# Editing a minibinder against a Brevundimonas PemK/MazF toxin

A phenylalanine near the end of the target's last helix was the landmark of this site, set among leucines, a methionine and a histidine. The target was a type II toxin-antitoxin system PemK/MazF family toxin from Brevundimonas, and the binder was a 73-residue minibinder. All structures and outcomes here come from computation, not measurement.

Target sequence: MNRGDIITVAVSGDHGKPRPAVVVQADIVQTGTILVCLMTSDTEKTAPYRLLLQPTPSNGLRKPSLVQADKIYPIALARCGEVIGCLDQTERAMLDLHLLFVLGLGVE

Starting binder: SWAELKRRVRELRREADRAGDRQMRVYVRALRSVVDLAAGPAEEGPSPATDSRYRQLLPAYDFLVDLFARRHQ

Predicted complex (target, then binder):
């Protein structure tokens, strides 16, 4: 798994339903967990910190989905499922922009 | 259009400069870089790829406009 991959994750309290998430942890940071942003296909719940992605062959999405850049979770590696796809260069840059906004990075 | 979005981002940069808002300057510079990447060669006509990218970046611009208005009311 690499930063920018879209994976399935098993979320606590949701015993059988994997959820799509995008990996946001840098590849060189290796711990027992991986930081992800959860995704939702409920695109009518827009917010300033949510990146809208369209399905592409490379990202593997089946319908328009929101990456919730303000919902960053550490997921145990054992709870990560398969890689569905990965963000292309532009989609990754857009995600990085939203994370920069959320985390206040780049200030001096 | 890409040209209009680039123009609006440039205007927002000028407003951030006039307000002396360092954080907004960083955000707008970052947005400009992503817009340039997504548009590719300037003023490309619509395609599925470039149109999709435009639709994804417009909310980011709208967010920064709203943020700037709240910070400088």
């Amino acid at each position: 798994m690499n930063r920018g991959d879209i994976i399935t994750v098993a979320v606590s309290g949701d015993h059988g339903k994997p959820r799509p998430a995008v990996v946001v942890q840098a590849d060189i940071v290796q711990t027992g967990t991986i930081l992800v942003c959860l995704m939702t296909s409920d695109t009518e719940k827009t917010a300033p910190y949510r990146l809208l992605l369209q399905p592409t062959p490379s990202n593997g999405l089946r319908k328009p989905s929101l990456v919730q850049a303000d919902k960053i979770y550490p997921i145990a590696l054992a709870r990560c499922g398969e890689v569905i796809g990965c963000l292309d260069q532009t989609e990754r840059a857009m995600l990085d922009l939203h994370l920069l906004f959320v985390l206040g990075l780049g200030v001096e | 259009s890409w040209a209009e979005l680039k123009r609006r981002v440039r205007e927002l940069r000028r407003e951030a400069d006039r307000a002396g808002d360092r954080q907004m300057r960083v955000y707008v510079r970052a947005l400009r870089s992503v817009v340039d990447l997504a548009a590719g060669p300037a003023e490309e006509g619509p395609s599925p790829a470039t149109d999709s990218r435009y639709r994804q970046l417009l909310p980011a611009y709208d967010f920064l406009v709203d943020l700037f208005a709240r910070r400088h009311q």

The binder met the target through its second and third helices. Each edit was made to the working design, meaning the best binder so far, and judged against it.

## Design 1: A30D

Binder A30, on helix 2, only grazed target L97 and L100. In the A30D mutant, predicted target binding was greatly diminished.

The variant could not be placed reliably on the target. An aspartate facing these leucines would probably lose its water with no partner for its charge. A30 stayed.

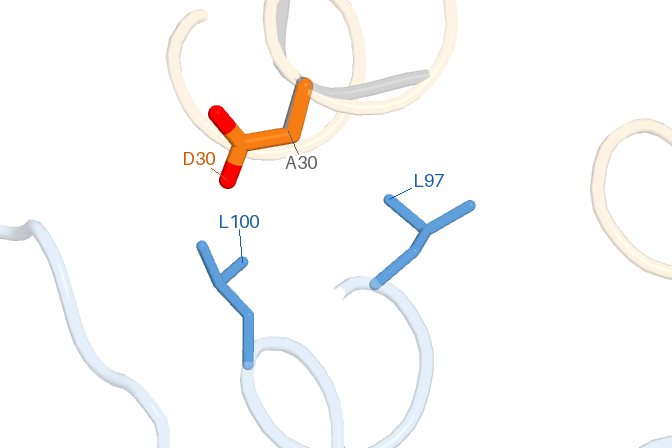
A30D laid onto the earlier pose beside target L97 and L100, with the old side chain gray, the new one orange and target residues blue. In every panel, a dashed line is a polar contact in that particular model; a bond that most other predictions lack is treated as absent in the text.

## Design 2: R53I

Binder R53, on helix 3, rested against target T90. Changing it to isoleucine hardly moved predicted binding.

I53 kept the T90 contact and also reached target M94, suggesting that a nonpolar side chain could stand in for arginine at this stage. The edit was not kept.

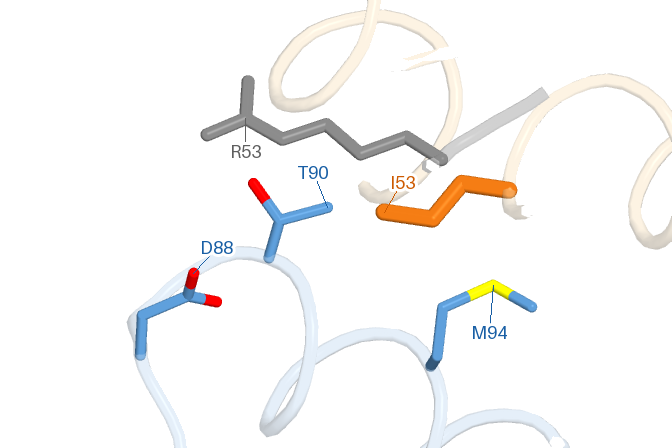
R53I with target D88, T90 and M94.

## Design 3: L31W

Binder L31, on helix 2, lay against target L97. With L31W, the complex was expected to form far less readily.

No dependable pose emerged. The rigid indole was probably too bulky for a spot where leucine already met the target helix. L31 was retained.

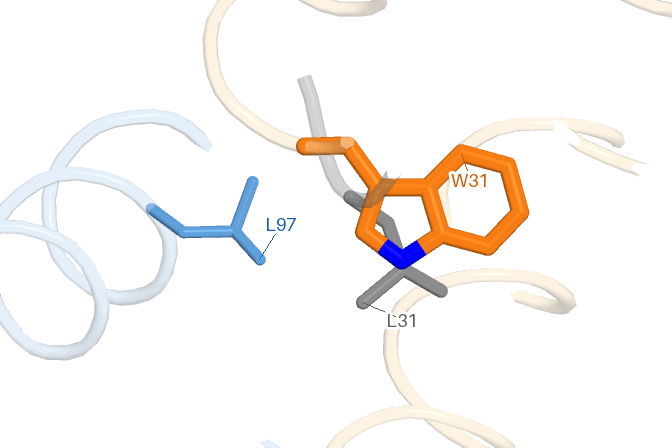
L31W with target L97.

## Design 4: Q56F

Phenylalanine replaced binder Q56, a helix 3 residue touching target L52 and M94. The computed outcome for binding was a large decline.

The modelled arrangement was too uncertain to give contacts. Although both neighbours were hydrophobic, the space between them may have suited a slim, flexible side chain better than a ring. Q56 stayed.

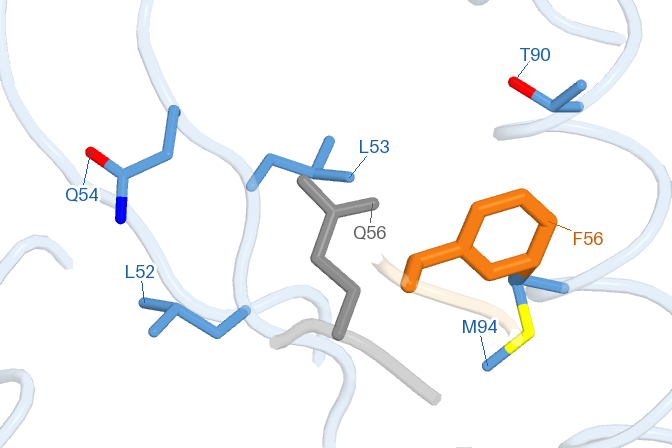
Q56F with target L52, L53, Q54, T90 and M94.

## Design 5: R53K

Binder R53, still in contact with target T90, became lysine. For this variant, expected binding was on par with the working design's.

K53 touched T90 and formed a salt bridge with target D88. Exposed ion pairs often gain little over hydration, which could explain why arginine, lysine and isoleucine fared alike. R53 remained.

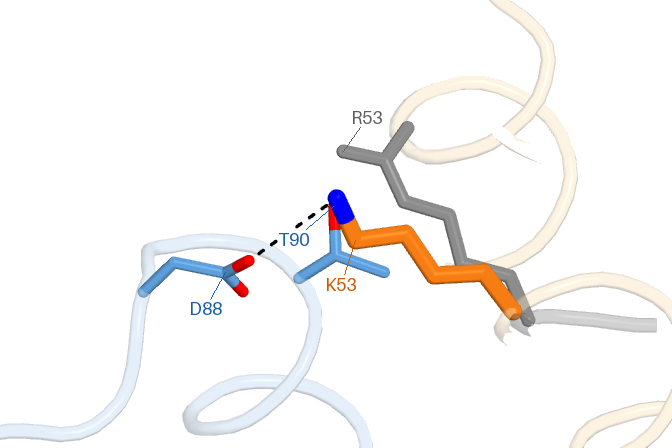
R53K with target D88 and T90.

## Design 6: R22H, Q23N, L31M and A60I

On binder helix 2, R22 formed a salt bridge with target E108, Q23 brushed target G104, L105 and V107, and L31 met target L97. On helix 3, A60 lightly touched target L97 and F101. The set was predicted to be strongly affinity-reducing.

No binding mode was well defined. Histidine, shorter and mostly neutral, may have given up the salt bridge, but any of the four edits could have contributed. None was kept.

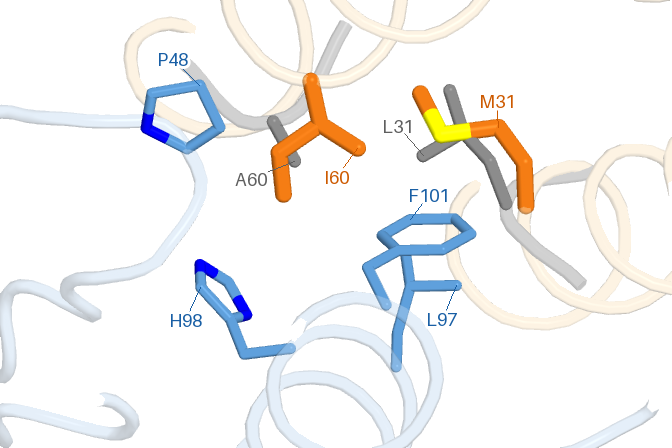
A60I and L31M with target P48, L97, H98 and F101.

## Design 7: L37I

Binder L37, on helix 2, leaned on target Q89. In the L37I mutant, modelled target binding was diminished.

The pose was uncertain, so contacts offered no explanation. Isoleucine matches leucine in size but branches closer to the backbone, which may have altered its reach or its fit in the helix. L37 stayed.

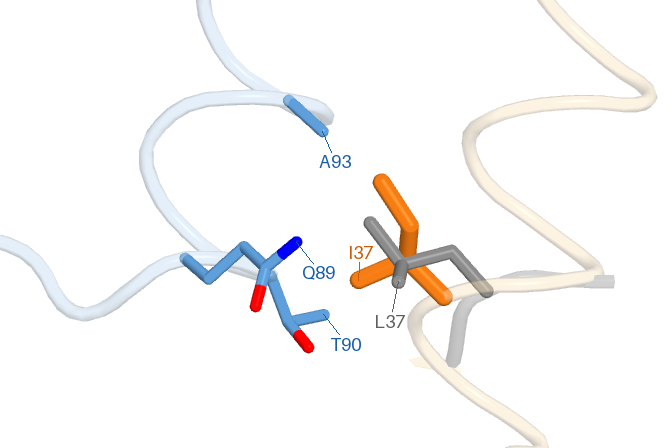
L37I with target Q89, T90 and A93.

## Design 8: L57Y and F63Q

Both edits fell on binder helix 3, where L57 touched target M94 and F63 touched target P48 and F101. Together they severely impaired predicted binding.

The complex had no trustworthy geometry. Tyrosine may have crowded M94, or glutamine may have left F101 with less hydrophobic cover. The effects could not be separated, and both edits were dropped.

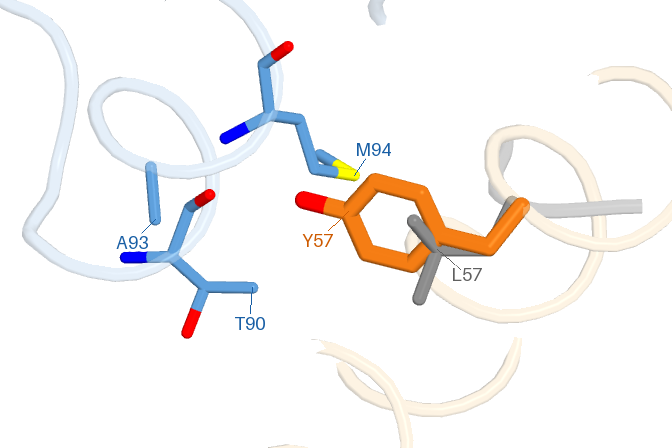
L57Y laid onto the earlier pose, with target T90, A93 and M94.

## Design 9: V34A and P41E

On binder helix 2, V34 sat against target A93, M94 and L97, while P41 had no consistent target contact. With V34A and P41E, the complex was expected to form far more readily.

A34 still touched A93 and M94. E41 lay against target T90 and hydrogen-bonded to it, despite the nearby negative charge of target D88. Binder Q23, V26 and A30 gained contacts with target G106, L100 and L97, respectively, while binder F63 lost target P48 and binder L64 lost target F101.

The smaller alanine may have let helix 2 settle closer, and removing proline may have steadied that helix while adding a polar contact. Neither edit was tested alone. Both entered the working design.

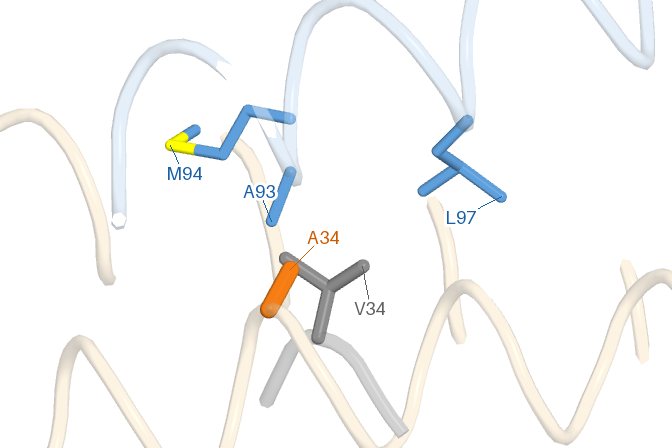
V34A with target A93, M94 and L97.

## Design 10: L31Y and S52K

Binder L31, against target L97, became tyrosine, and helix 3 residue S52, against target Q54, became lysine. The predicted outcome for binding was a steep decline.

No reliable contacts could be read. The result echoed L31W and fitted a shortage of room for aromatic rings at position 31, though the long lysine could also have interfered. Both edits were discarded.

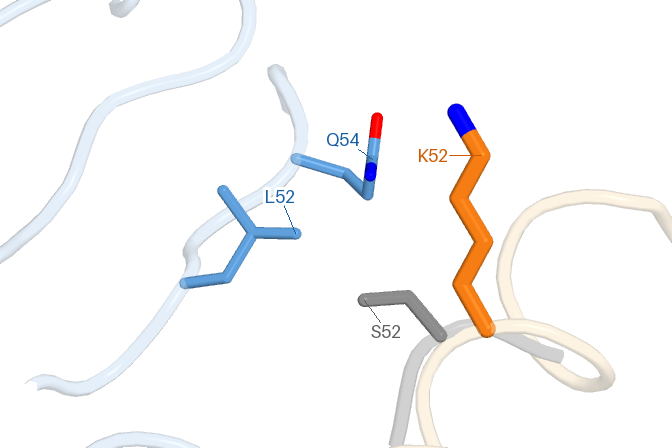
S52K laid onto the earlier pose, with target L52 and Q54.

## Design 11: A60W

In the working design, binder A60 made only glancing contact with target L97. A60W was computed to be affinity-enhancing.

W60 spread across target L97, H98 and F101 and hydrogen-bonded to H98. The indole apparently filled space that alanine had left open, offering a broad nonpolar face and an NH group suited to histidine. W60 was carried forward.

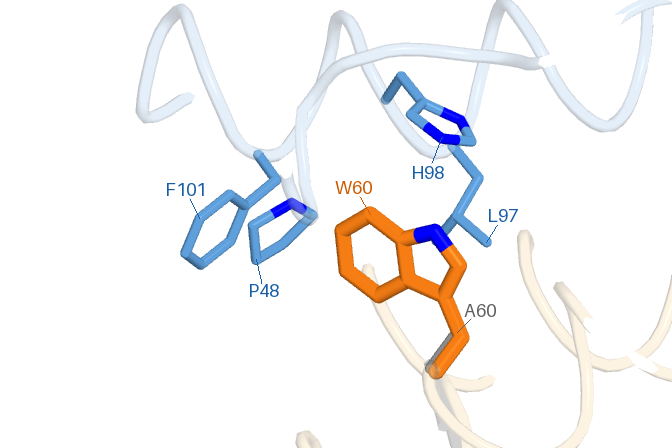
A60W with target P48, L97, H98 and F101.

## Design 12: Y27R and A34F

On binder helix 2, Y27 covered target L100 and F101, and A34 met target A93 and M94. For the Y27R and A34F variant, expected binding was much weaker than the working design's.

The binder found no convincing placement. Arginine would bring charge to a hydrophobic patch, and phenylalanine could wedge the helices apart, so either was a plausible cause. Neither was kept.

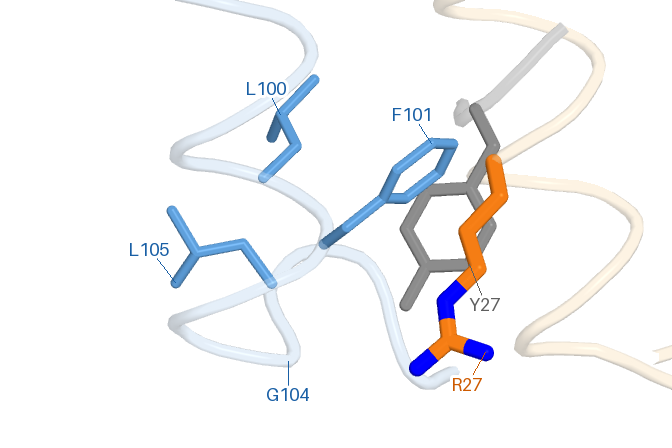
Y27R with target L100, F101, G104 and L105.

## Design 13: A34V, R53I, W60A and F63Y

Binder A34 touched target A93 and M94. Binder R53 by now formed salt bridges with target D88 and E91 and lay along T90, E91 and M94. Binder W60 covered target L97, H98 and F101, and binder F63 also met F101. The four edits together were predicted to be strongly affinity-reducing.

V34 and Y63 kept their predecessors' partners. I53 touched T90 and M94 without the salt bridges, A60 merely skimmed L97, and binder E41 no longer rested on T90. Losing the indole probably mattered, given design 11, but its share was not isolated. The working design stood.

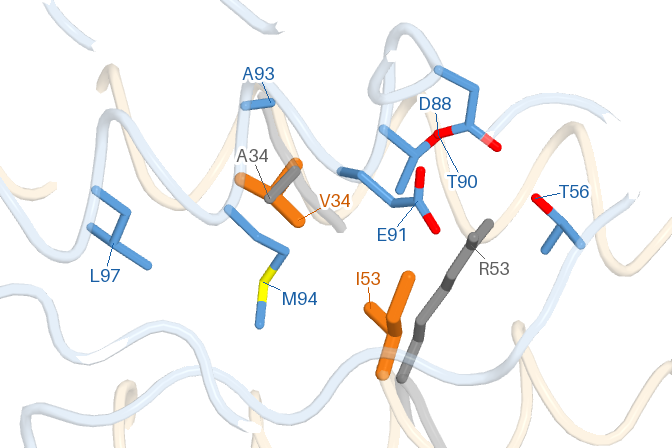
R53I and A34V with target T56, D88, T90, E91, A93, M94 and L97.

## Design 14: Y27F, A34Y, L37V and A38V

Along binder helix 2, Y27 met target L100 and F101, A34 met target A93 and M94, L37 met target Q89 and T90, and A38 just reached T90. In the quadruple mutant, computed target binding was sharply diminished.

No pose was credible. As in design 12, a ring at position 34 may have been too large, and L37V repeated the branching near the backbone tried in L37I. These remained suspicions, and all four edits were dropped.

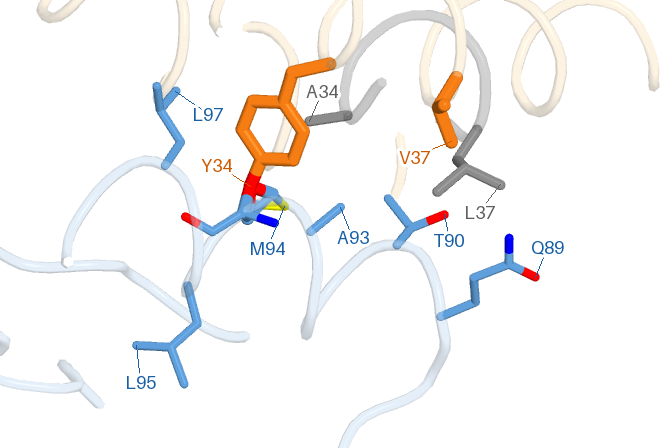
A34Y and L37V with target Q89, T90, A93, M94, L95 and L97.

## Design 15: W60Q

Binder W60 spanned target L97, H98 and F101, with a hydrogen bond to H98. Replacing it with glutamine impaired predicted binding.

Q60 touched L97 and hydrogen-bonded to both H98 and the backbone of target P48, but no longer lay against the H98 and F101 rings. Hydrogen bonding apparently could not make up for the indole's surface. W60 stayed.

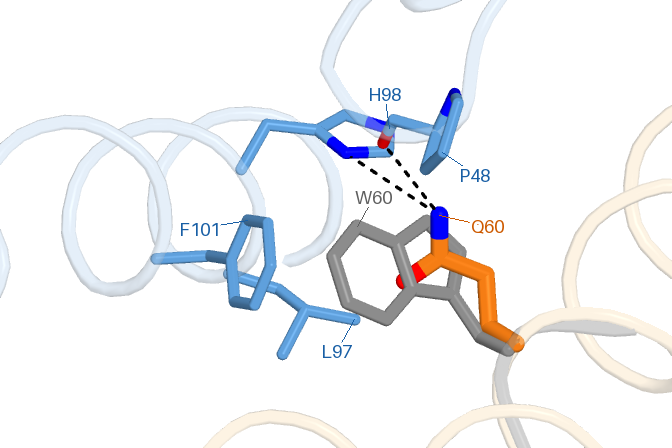
W60Q with target P48, L97, H98 and F101.

## Design 16: A49V, R53I, W60A and A69R

On binder helix 3, A49 brushed target Q54 and T56, R53 paired with target D88 and E91, W60 covered target L97, H98 and F101, and A69 had no lasting contact. With all four edited, the complex was expected to form less readily.

V49 settled against T56, and binder S52 gained a hydrogen bond to Q54. However, I53 touched only target M94, A60 scarcely reached L97, and R69 found no steady partner. Binder E41 and Q56 also lost their packing with target T90 and M94, respectively. The losses along the target helix probably outweighed any gain at the loop, and the set was not kept.

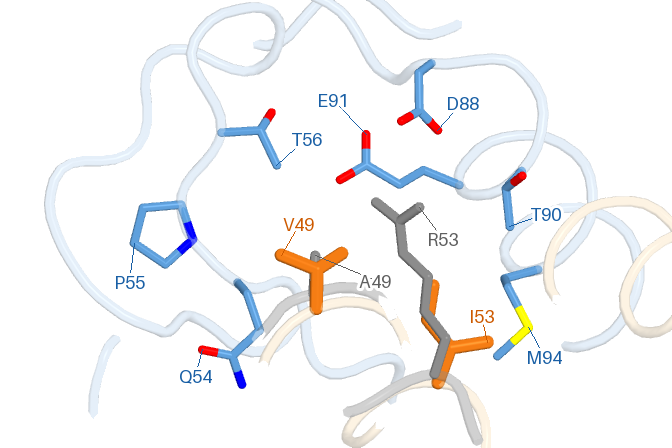
R53I and A49V with target Q54, P55, T56, D88, T90, E91 and M94.

## Design 17: M24V, Y27L, A49V and Y54H

Binder Y27 lay over target L100 and F101, and binder A49 grazed target Q54 and T56. Binder M24, on helix 2, and Y54, on helix 3, made no persistent target contact. The predicted outcome of the four edits was an improvement in binding.

L27 kept both hydrophobic partners and V49 met T56, while V24 and H54 remained without steady contacts. Binder R22 reached target G106 as binder V26 lost it, binder Q23 formed a backbone-to-backbone hydrogen bond with G106, and binder S52 hydrogen-bonded to target Q54.

That last bond had also accompanied A49V in design 16, hinting that valine helped seat helix 3 against the loop. No single edit could be credited, and all four were kept.

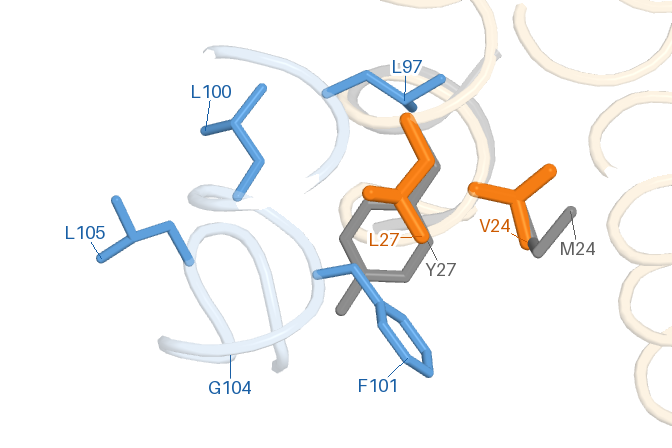
Y27L and M24V with target L97, L100, F101, G104 and L105.

## The final design

Design 17 was the best overall, carrying M24V, Y27L, V34A, P41E, A49V, Y54H and A60W. Its interface was modelled with confidence, and its predicted binding was far better than the starting binder's.

Final binder: SWAELKRRVRELRREADRAGDRQVRVLVRALRSAVDLAAGEAEEGPSPVTDSRHRQLLPWYDFLVDLFARRHQ

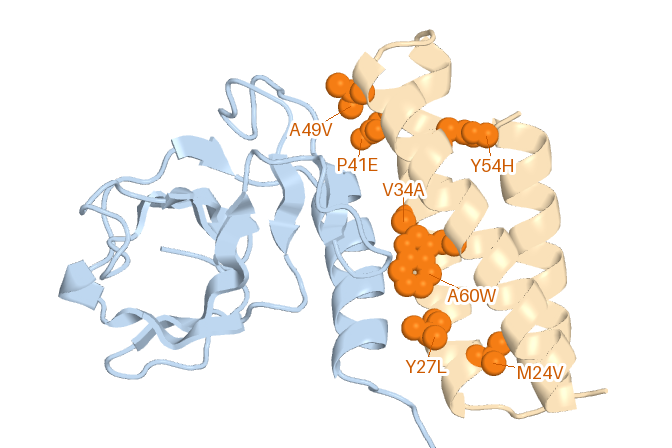
The whole final complex, with the target pale blue, the binder pale orange and side chains that differ from the start as orange spheres.

## What this target wants from a binder

The predictions favored nonpolar side chains sized to fit the target helix from Q89 to F101. On binder helix 2, that meant alanines at 30 and 34 facing target L97, A93 and M94, with leucines at 27, 31 and 37 around them. On binder helix 3, the best-isolated gain was tryptophan at 60, covering target L97, H98 and F101, flanked by binder L57 and F63.

Polar contacts lined the edges of the favored model: binder E41 with target T90, binder S52 with target Q54, and binder Q56 and Q23 with the backbones of target L52 and G106. Binder V49 added a nonpolar touch on target T56. Binder R53 paired with target D88 and E91, although that position tolerated lysine or isoleucine in the starting binder. Support for L27, A34, E41 and V49 came only from combined edits.

The predictions argued against aspartate at binder position 30, tryptophan at 31, isoleucine at 37, phenylalanine at 56, and trading W60 for alanine or glutamine. Combined edits also cast suspicion on aromatic rings at 34 and charge at 27. Overall, they favored adding bulk where there seemed to be room, as at 60, and keeping side chains small and uncharged at 30 and 34, where the helices met.